A nanobody against a sponge death domain-containing protein

The starting design is a 120-residue nanobody (VHH) that sets its three binding loops, CDR1, CDR2 and CDR3, against a mostly helical patch of a death domain-containing protein from Amphimedon queenslandica. All structures and binding outcomes here are computational estimates, and none has been measured.

Target: MESHLDSRPSLAELMREVCLTAEWHHIGVMLDLDPDKLNAIHHSTTSVSDKTSDMYKLWLDSKPQATRRQLVEVLESMDLNRKALDYKKYLKGKITSFA

Starting design: QVQLQESGGGLVQPGGSLRLSCAASGSFKVPFRMGWYRQAPGKQREQVATISYIQYTNYADSVKGRFTISRDNAKNTVYLQMNSLKPEDTAVYYCNALYSDGSPSMGQSWGQGTQVTVSS

This is the structural model for those sequences.
Amino acid sequence: MESHLDSRPSLAELMREVCLTAEWHHIGVMLDLDPDKLNAIHHSTTSVSDKTSDMYKLWLDSKPQATRRQLVEVLESMDLNRKALDYKKYLKGKITSFA
Amino acid sequence: QVQLQESGGGLVQPGGSLRLSCAASGSFKVPFRMGWYRQAPGKQREQVATISYIQYTNYADSVKGRFTISRDNAKNTVYLQMNSLKPEDTAVYYCNALYSDGSPSMGQSWGQGTQVTVSS
């Protein structure tokens, strides 16, 4: 469990397991993403799902040290505890399937 | 409004060490970035070190290897460990915090400053 939290997530995993709506921009800010690029995503004509995908891609592309733990901590800092718990449960399930 | 309370400044001999602390209070918003800036007399304020909520750090070249910024997110407190101090480190050190209000705009707060004096 702990080692999975310190590993880098994939974009596909994030879109499947950590679905965002209104929260995507603030999460991007807390992940230390470039404010100008976040604002460009915000003002695009794309869907919230596409904006979320663009923010996650920006994170993974610009932060080589990106980890699942960072996202969990950001979610918890914003009182998005159900999303954080569900993601941690998903990661725990991955470990159990190897046993 | 985020209010910042600095501590840890003082007078120290060259080669000495100091640890600055800055606690954010009166805020219900978590700063996404905190940092230390300094201003010597007659000079512009300059960035010394910053740290993000997720622990990404940046340092001015003049302090790399000598200063270490750290952050305790549970206490909303940032620290600056200053080792191998030199007379040119003499300045007023200011704490800074950046936070989001849930829109593209950002809020900013500054501390009152704490004097660091390095003299032989």

Numbering runs sequentially along each chain and follows no antibody scheme. In the binder's CDR1, V30 rests on target M30, F32 covers target V29 and M30, and R33 forms a salt bridge with target D32, a loop residue. In CDR2, S52 lies against target D32, Y53 against target M30, E73, V74 and S77, I54 against target L31 and Q70, and Y56 against target D32 and K63. In CDR3, S100 meets target H26.

Each candidate is made from, and compared with, the current lead, meaning the best design so far. Replacements always refer to the binder.

Is the binder predicted to bind the target better with I54Y?

Result: No, far worse. Isoleucine fits against target L31 and Q70, whereas the tyrosine candidate cannot be placed reliably. A large ring may be too bulky for this spot.

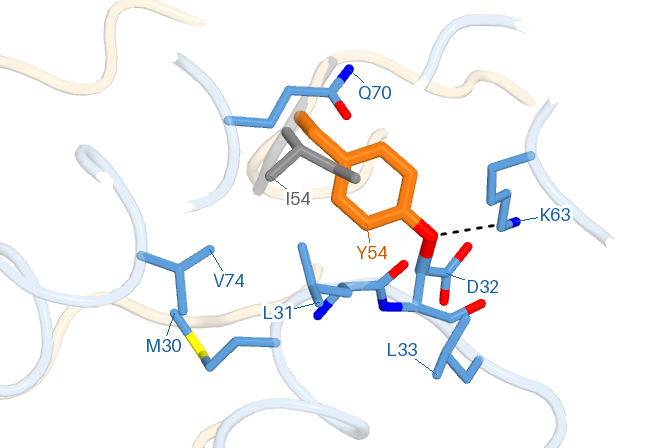
I54Y, with the old side chain in gray, the new one in orange and target residues in blue, among them L31, D32 and Q70. Throughout, dashed lines are the polar contacts of just the one model drawn; some don't hold up in repeat predictions, and the text doesn't count them.

Is F32L expected to enhance affinity, reduce it or be neutral?

Result: Strongly affinity-reducing, as predicted. The phenylalanine lies over target V29 and M30, and with leucine no dependable binding arrangement emerges. Leucine is also hydrophobic, so the ring's breadth or flatness probably matters.

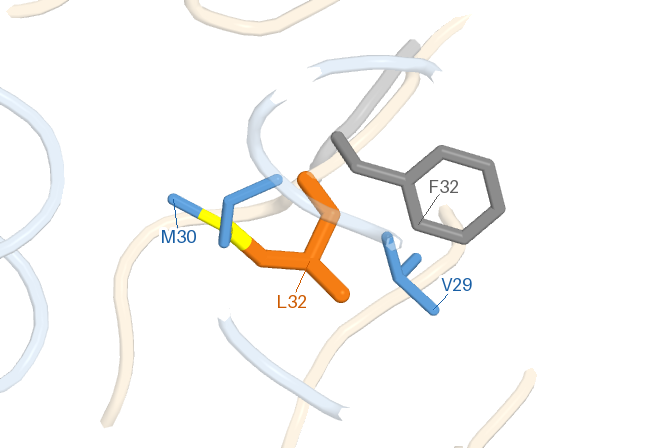
F32L beside target V29 and M30.

Does the S52N+Y56P candidate bind more tightly than the current lead in the prediction?

Result: No; predicted binding is much weaker. Both original residues touch target D32, and Y56 also reaches target K63, but the candidate's placement is uncertain. Proline could distort the backbone, or asparagine could crowd the aspartate; the pairing cannot tell these apart.

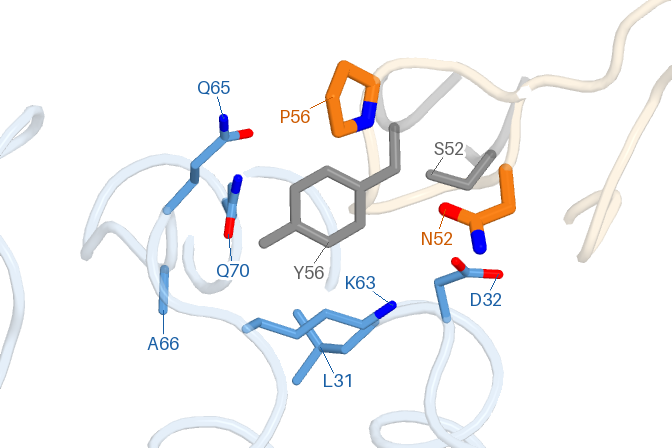
S52N+Y56P laid onto the earlier design's pose, near target D32, K63 and Q65.

Does F32I improve computed binding?

Result: No, it is far worse. The ring's contact with target V29 and M30 again gives way to an unreliable complex. With two aliphatic substitutes faring alike, this helix surface seems to prefer an aromatic face.

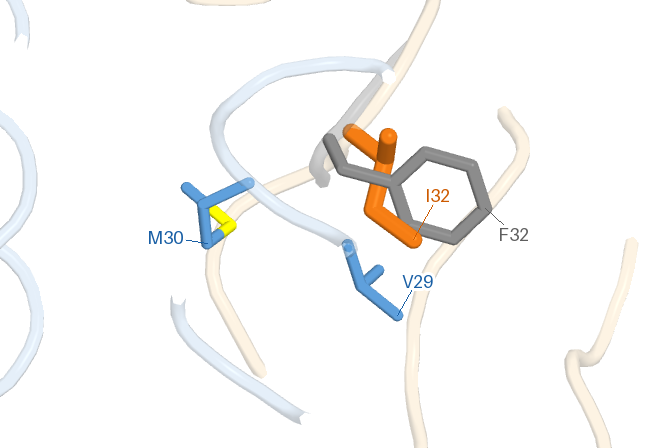
F32I beside target V29 and M30.

How should the predicted effect of Y56N on affinity be classed: enhancing, reducing or neutral?

Result: Neutral. Tyrosine's packing against target D32 and K63 is exchanged for a hydrogen bond from asparagine to that same D32, and binder Y53 gains a hydrogen bond to the backbone of target E73. These polar contacts plausibly offset the lost ring. The starting design remains the current lead.

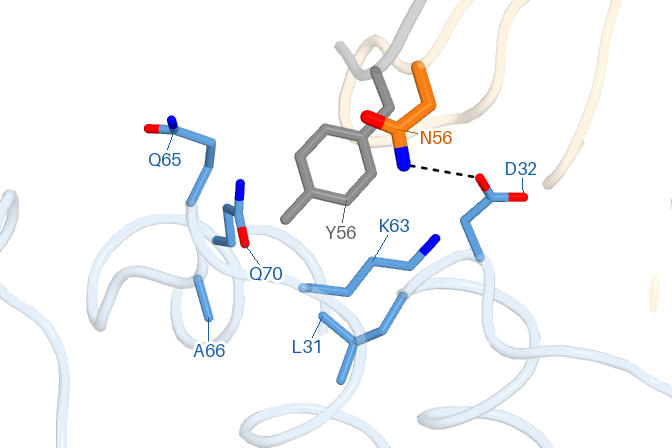
Y56N among target residues including D32, K63 and Q70.

Is Y53L+I54L modelled to bind more tightly than the current lead?

Result: No; modelled binding is much weaker. Y53 spans target M30, E73, V74 and S77 while I54 meets target L31 and Q70, and two leucines yield no trustworthy fit. Shape appears to count as well as hydrophobicity, though either replacement could be responsible.

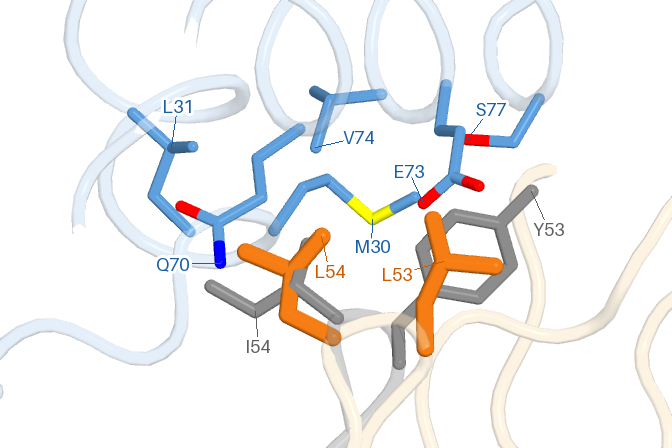
Y53L+I54L with target M30, L31, Q70, E73, V74 and S77.

Is binding expected to be better with S52T+Y53N?

Result: No, worse. The binder adopts a different pose, with position 52 moving from target D32 to target M30. N53 only grazes that methionine and loses the tyrosine's contacts with target E73, V74 and S77. Removing the ring may release an anchor, although threonine could contribute to the shift.

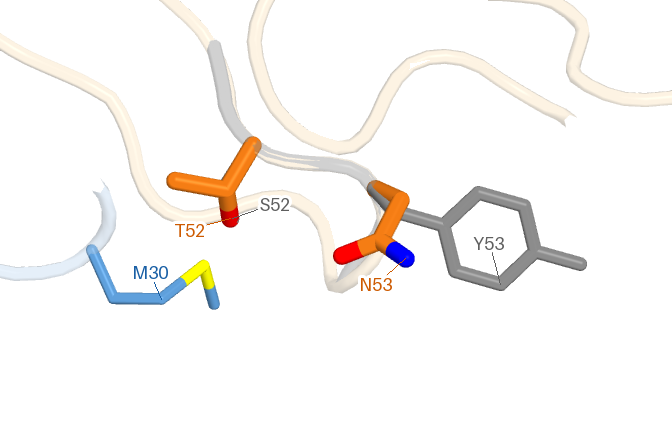
S52T+Y53N near target M30, with the old binder laid onto the new pose.

Does the prediction class Y53R+Y56S as affinity-enhancing, affinity-reducing or neutral?

Result: Affinity-reducing, by a wide predicted margin. One tyrosine leaves the patch around target M30 and V74, the other leaves target D32 and K63, and no convincing complex remains. Charged, flexible arginine probably suits the partly hydrophobic patch poorly, but its effect is not separated from the serine's.

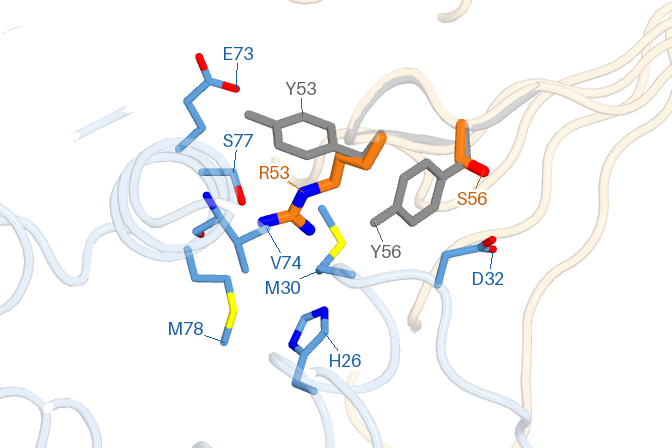
Y53R+Y56S laid onto the earlier design's pose, near target M30, D32, E73, V74 and S77.

Is K29L+Y53F computed to bind more tightly than the current lead?

Result: Yes, computed binding is tighter. F53 keeps the tyrosine's contacts with target M30, E73, V74 and S77, so the hydroxyl looks dispensable. Binder position 29, in CDR1, has no lasting target contact as lysine or leucine. The contacts do not explain the gain, and neither replacement can take sole credit. Both are carried forward in the current lead.

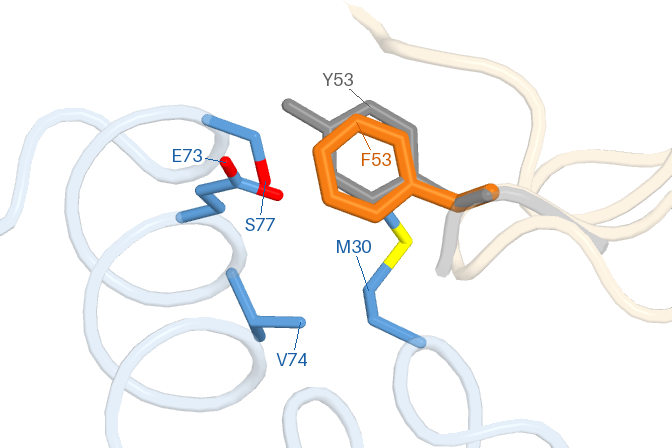
Y53F against target M30, E73, V74 and S77.

Is the binder predicted to do better with F53Y+S100T?

Result: No, about the same. The restored tyrosine touches the same target residues as phenylalanine, while T100 keeps target H26 and adds target V29. Either ring may serve at position 53, or the two replacements may offset each other. Neither is kept.

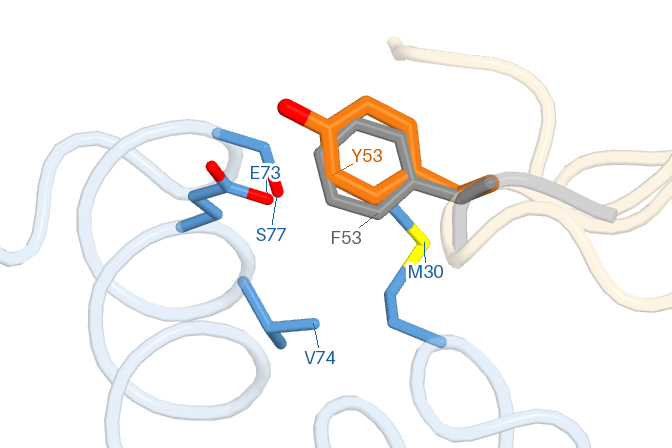
F53Y against target M30, E73, V74 and S77.

Is F53N enhancing, reducing or neutral for modelled affinity?

Result: Sharply reducing. Without the ring that bridges target M30 and the helix bearing E73, V74 and S77, the binder has no well-defined position. This replacement stands alone, supporting the inference that a small polar side chain cannot do the ring's packing work.

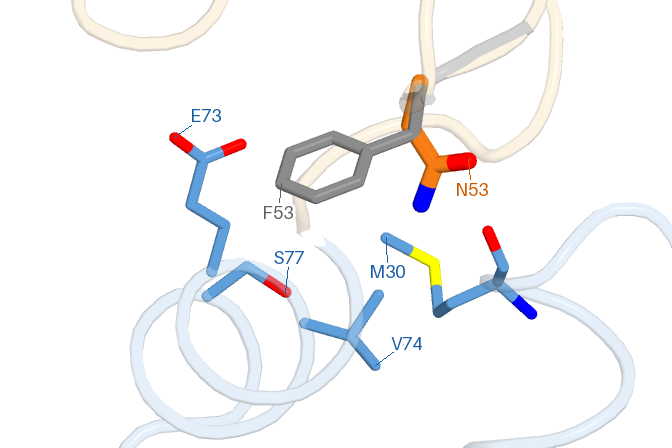
F53N laid onto the earlier design's pose, with target M30, E73, V74 and S77.

Is I54S expected to bind more tightly than the current lead?

Result: No; expected binding is far weaker. In the current lead, I54 sits against target L31, D32 and Q70, and serine leaves the docking uncertain. Since the larger tyrosine also fares badly, the site seems to want a medium-sized hydrophobic side chain.

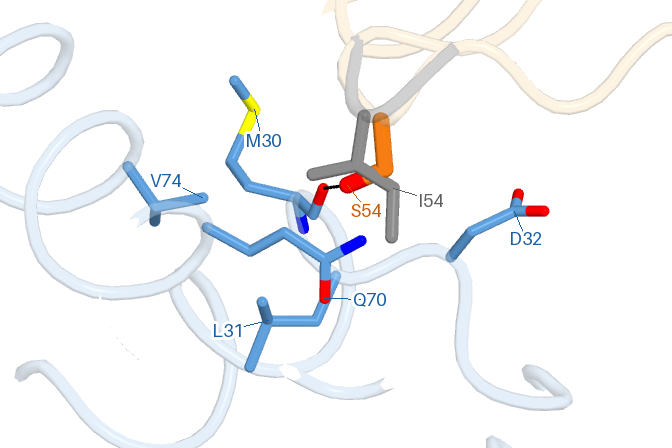
I54S among target residues including L31, D32 and Q70.

Does P31K+S52H give better predicted binding?

Result: No, far worse. P31 in CDR1 only brushes target M30 and S52 adjoins target D32; the candidate cannot be positioned with confidence. Losing proline may loosen CDR1, or histidine may be too large for the serine's space.

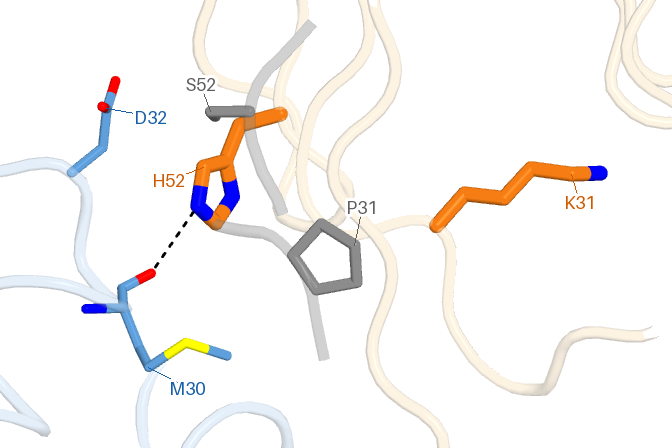
P31K+S52H near target M30 and D32.

Should Y56W+G102R be expected to raise affinity, lower it or leave it alone?

Result: Lower it. In CDR3, G102 scarcely reaches target H26, while R102 lies against target H25 and hydrogen-bonds to it. W56, however, only skims target D32 and K63, where tyrosine packs. A poorer fit of the bigger ring may outweigh the arginine's new contacts, though neither replacement is tested alone.

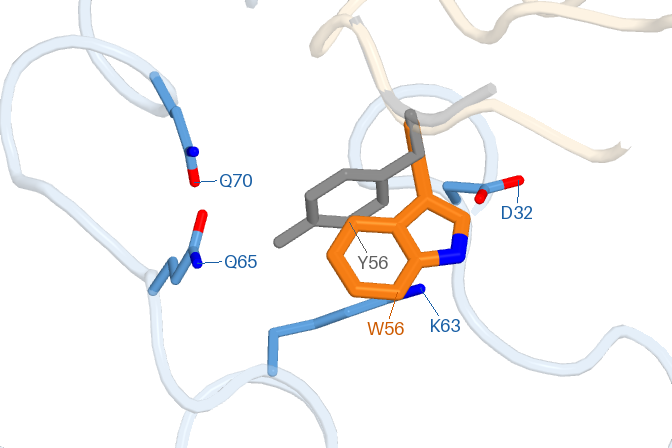
Y56W with target D32, K63, Q65 and Q70.

Does F53M+Y56L bind more tightly than the current lead, as modelled?

Result: No; modelled binding is much weaker. Aliphatic chains replace the ring beside target M30 and V74 and the ring beside target D32 and K63, leaving no credible arrangement. This fits a preference for an aromatic residue at position 53, although leucine may share the blame.

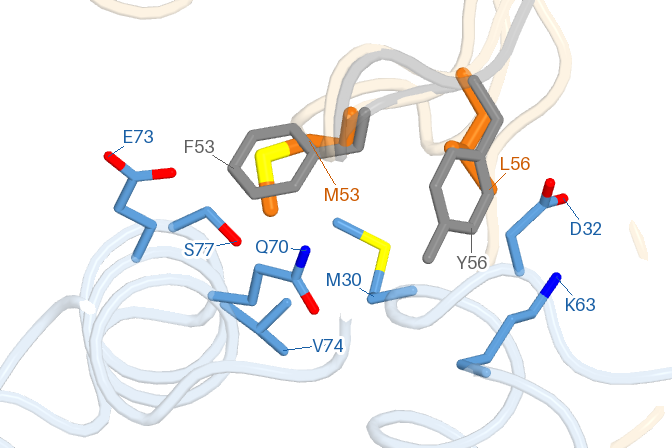
F53M+Y56L with target residues including M30, D32, K63 and V74.

Is the binder computed to bind better with S100F?

Result: Yes, better. Serine touches only target H26, whereas phenylalanine extends across target H25, H26 and V29. The broad ring probably helps by covering more of this helix, where histidine rings and a valine offer suitable packing surfaces. S100F joins the current lead.

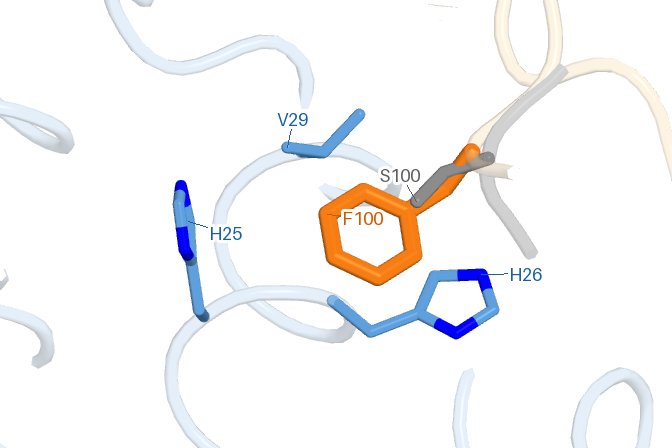
S100F beside target H25, H26 and V29.

The best design overall is the starting nanobody with K29L+Y53F+S100F. It is predicted to bind far better than the start, and its interface is modelled with confidence.

Final design: QVQLQESGGGLVQPGGSLRLSCAASGSFLVPFRMGWYRQAPGKQREQVATISFIQYTNYADSVKGRFTISRDNAKNTVYLQMNSLKPEDTAVYYCNALYFDGSPSMGQSWGQGTQVTVSS

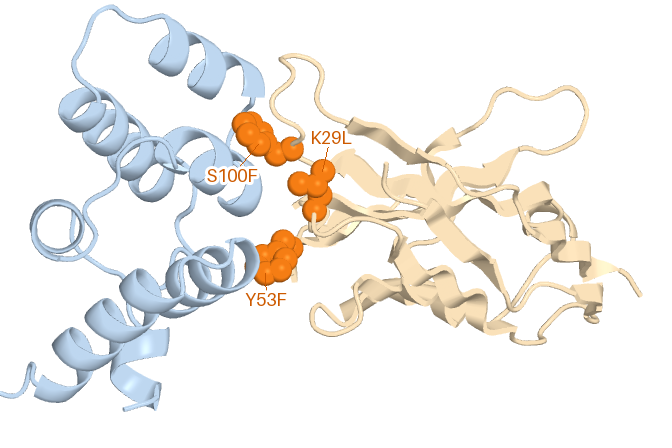
The whole final complex, with the target in pale blue, the binder in pale orange and the side chains that differ from the start as orange spheres.

For this target, the predictions favor aromatic rings at three binder positions: F32 over target V29 and M30, phenylalanine or tyrosine at 53 between target M30 and the helix containing V74, and F100 across target H25, H26 and V29. They also favor a medium-sized hydrophobic residue, isoleucine, at binder position 54 beside target L31 and Q70.

Around target D32, the favored design keeps the small S52, the salt-bridging R33 and Y56, where asparagine does about as well in the starting design. R33 is never varied and S52 never alone, so their requirements are less certain, as is the contribution of binder L29.

The predictions argue against leucine or isoleucine at binder position 32, asparagine at 53, and tyrosine or serine at 54. More broadly, every candidate without an aromatic ring at 53 falls behind, which suggests that hydrophobicity alone is no substitute for a side chain of matching shape.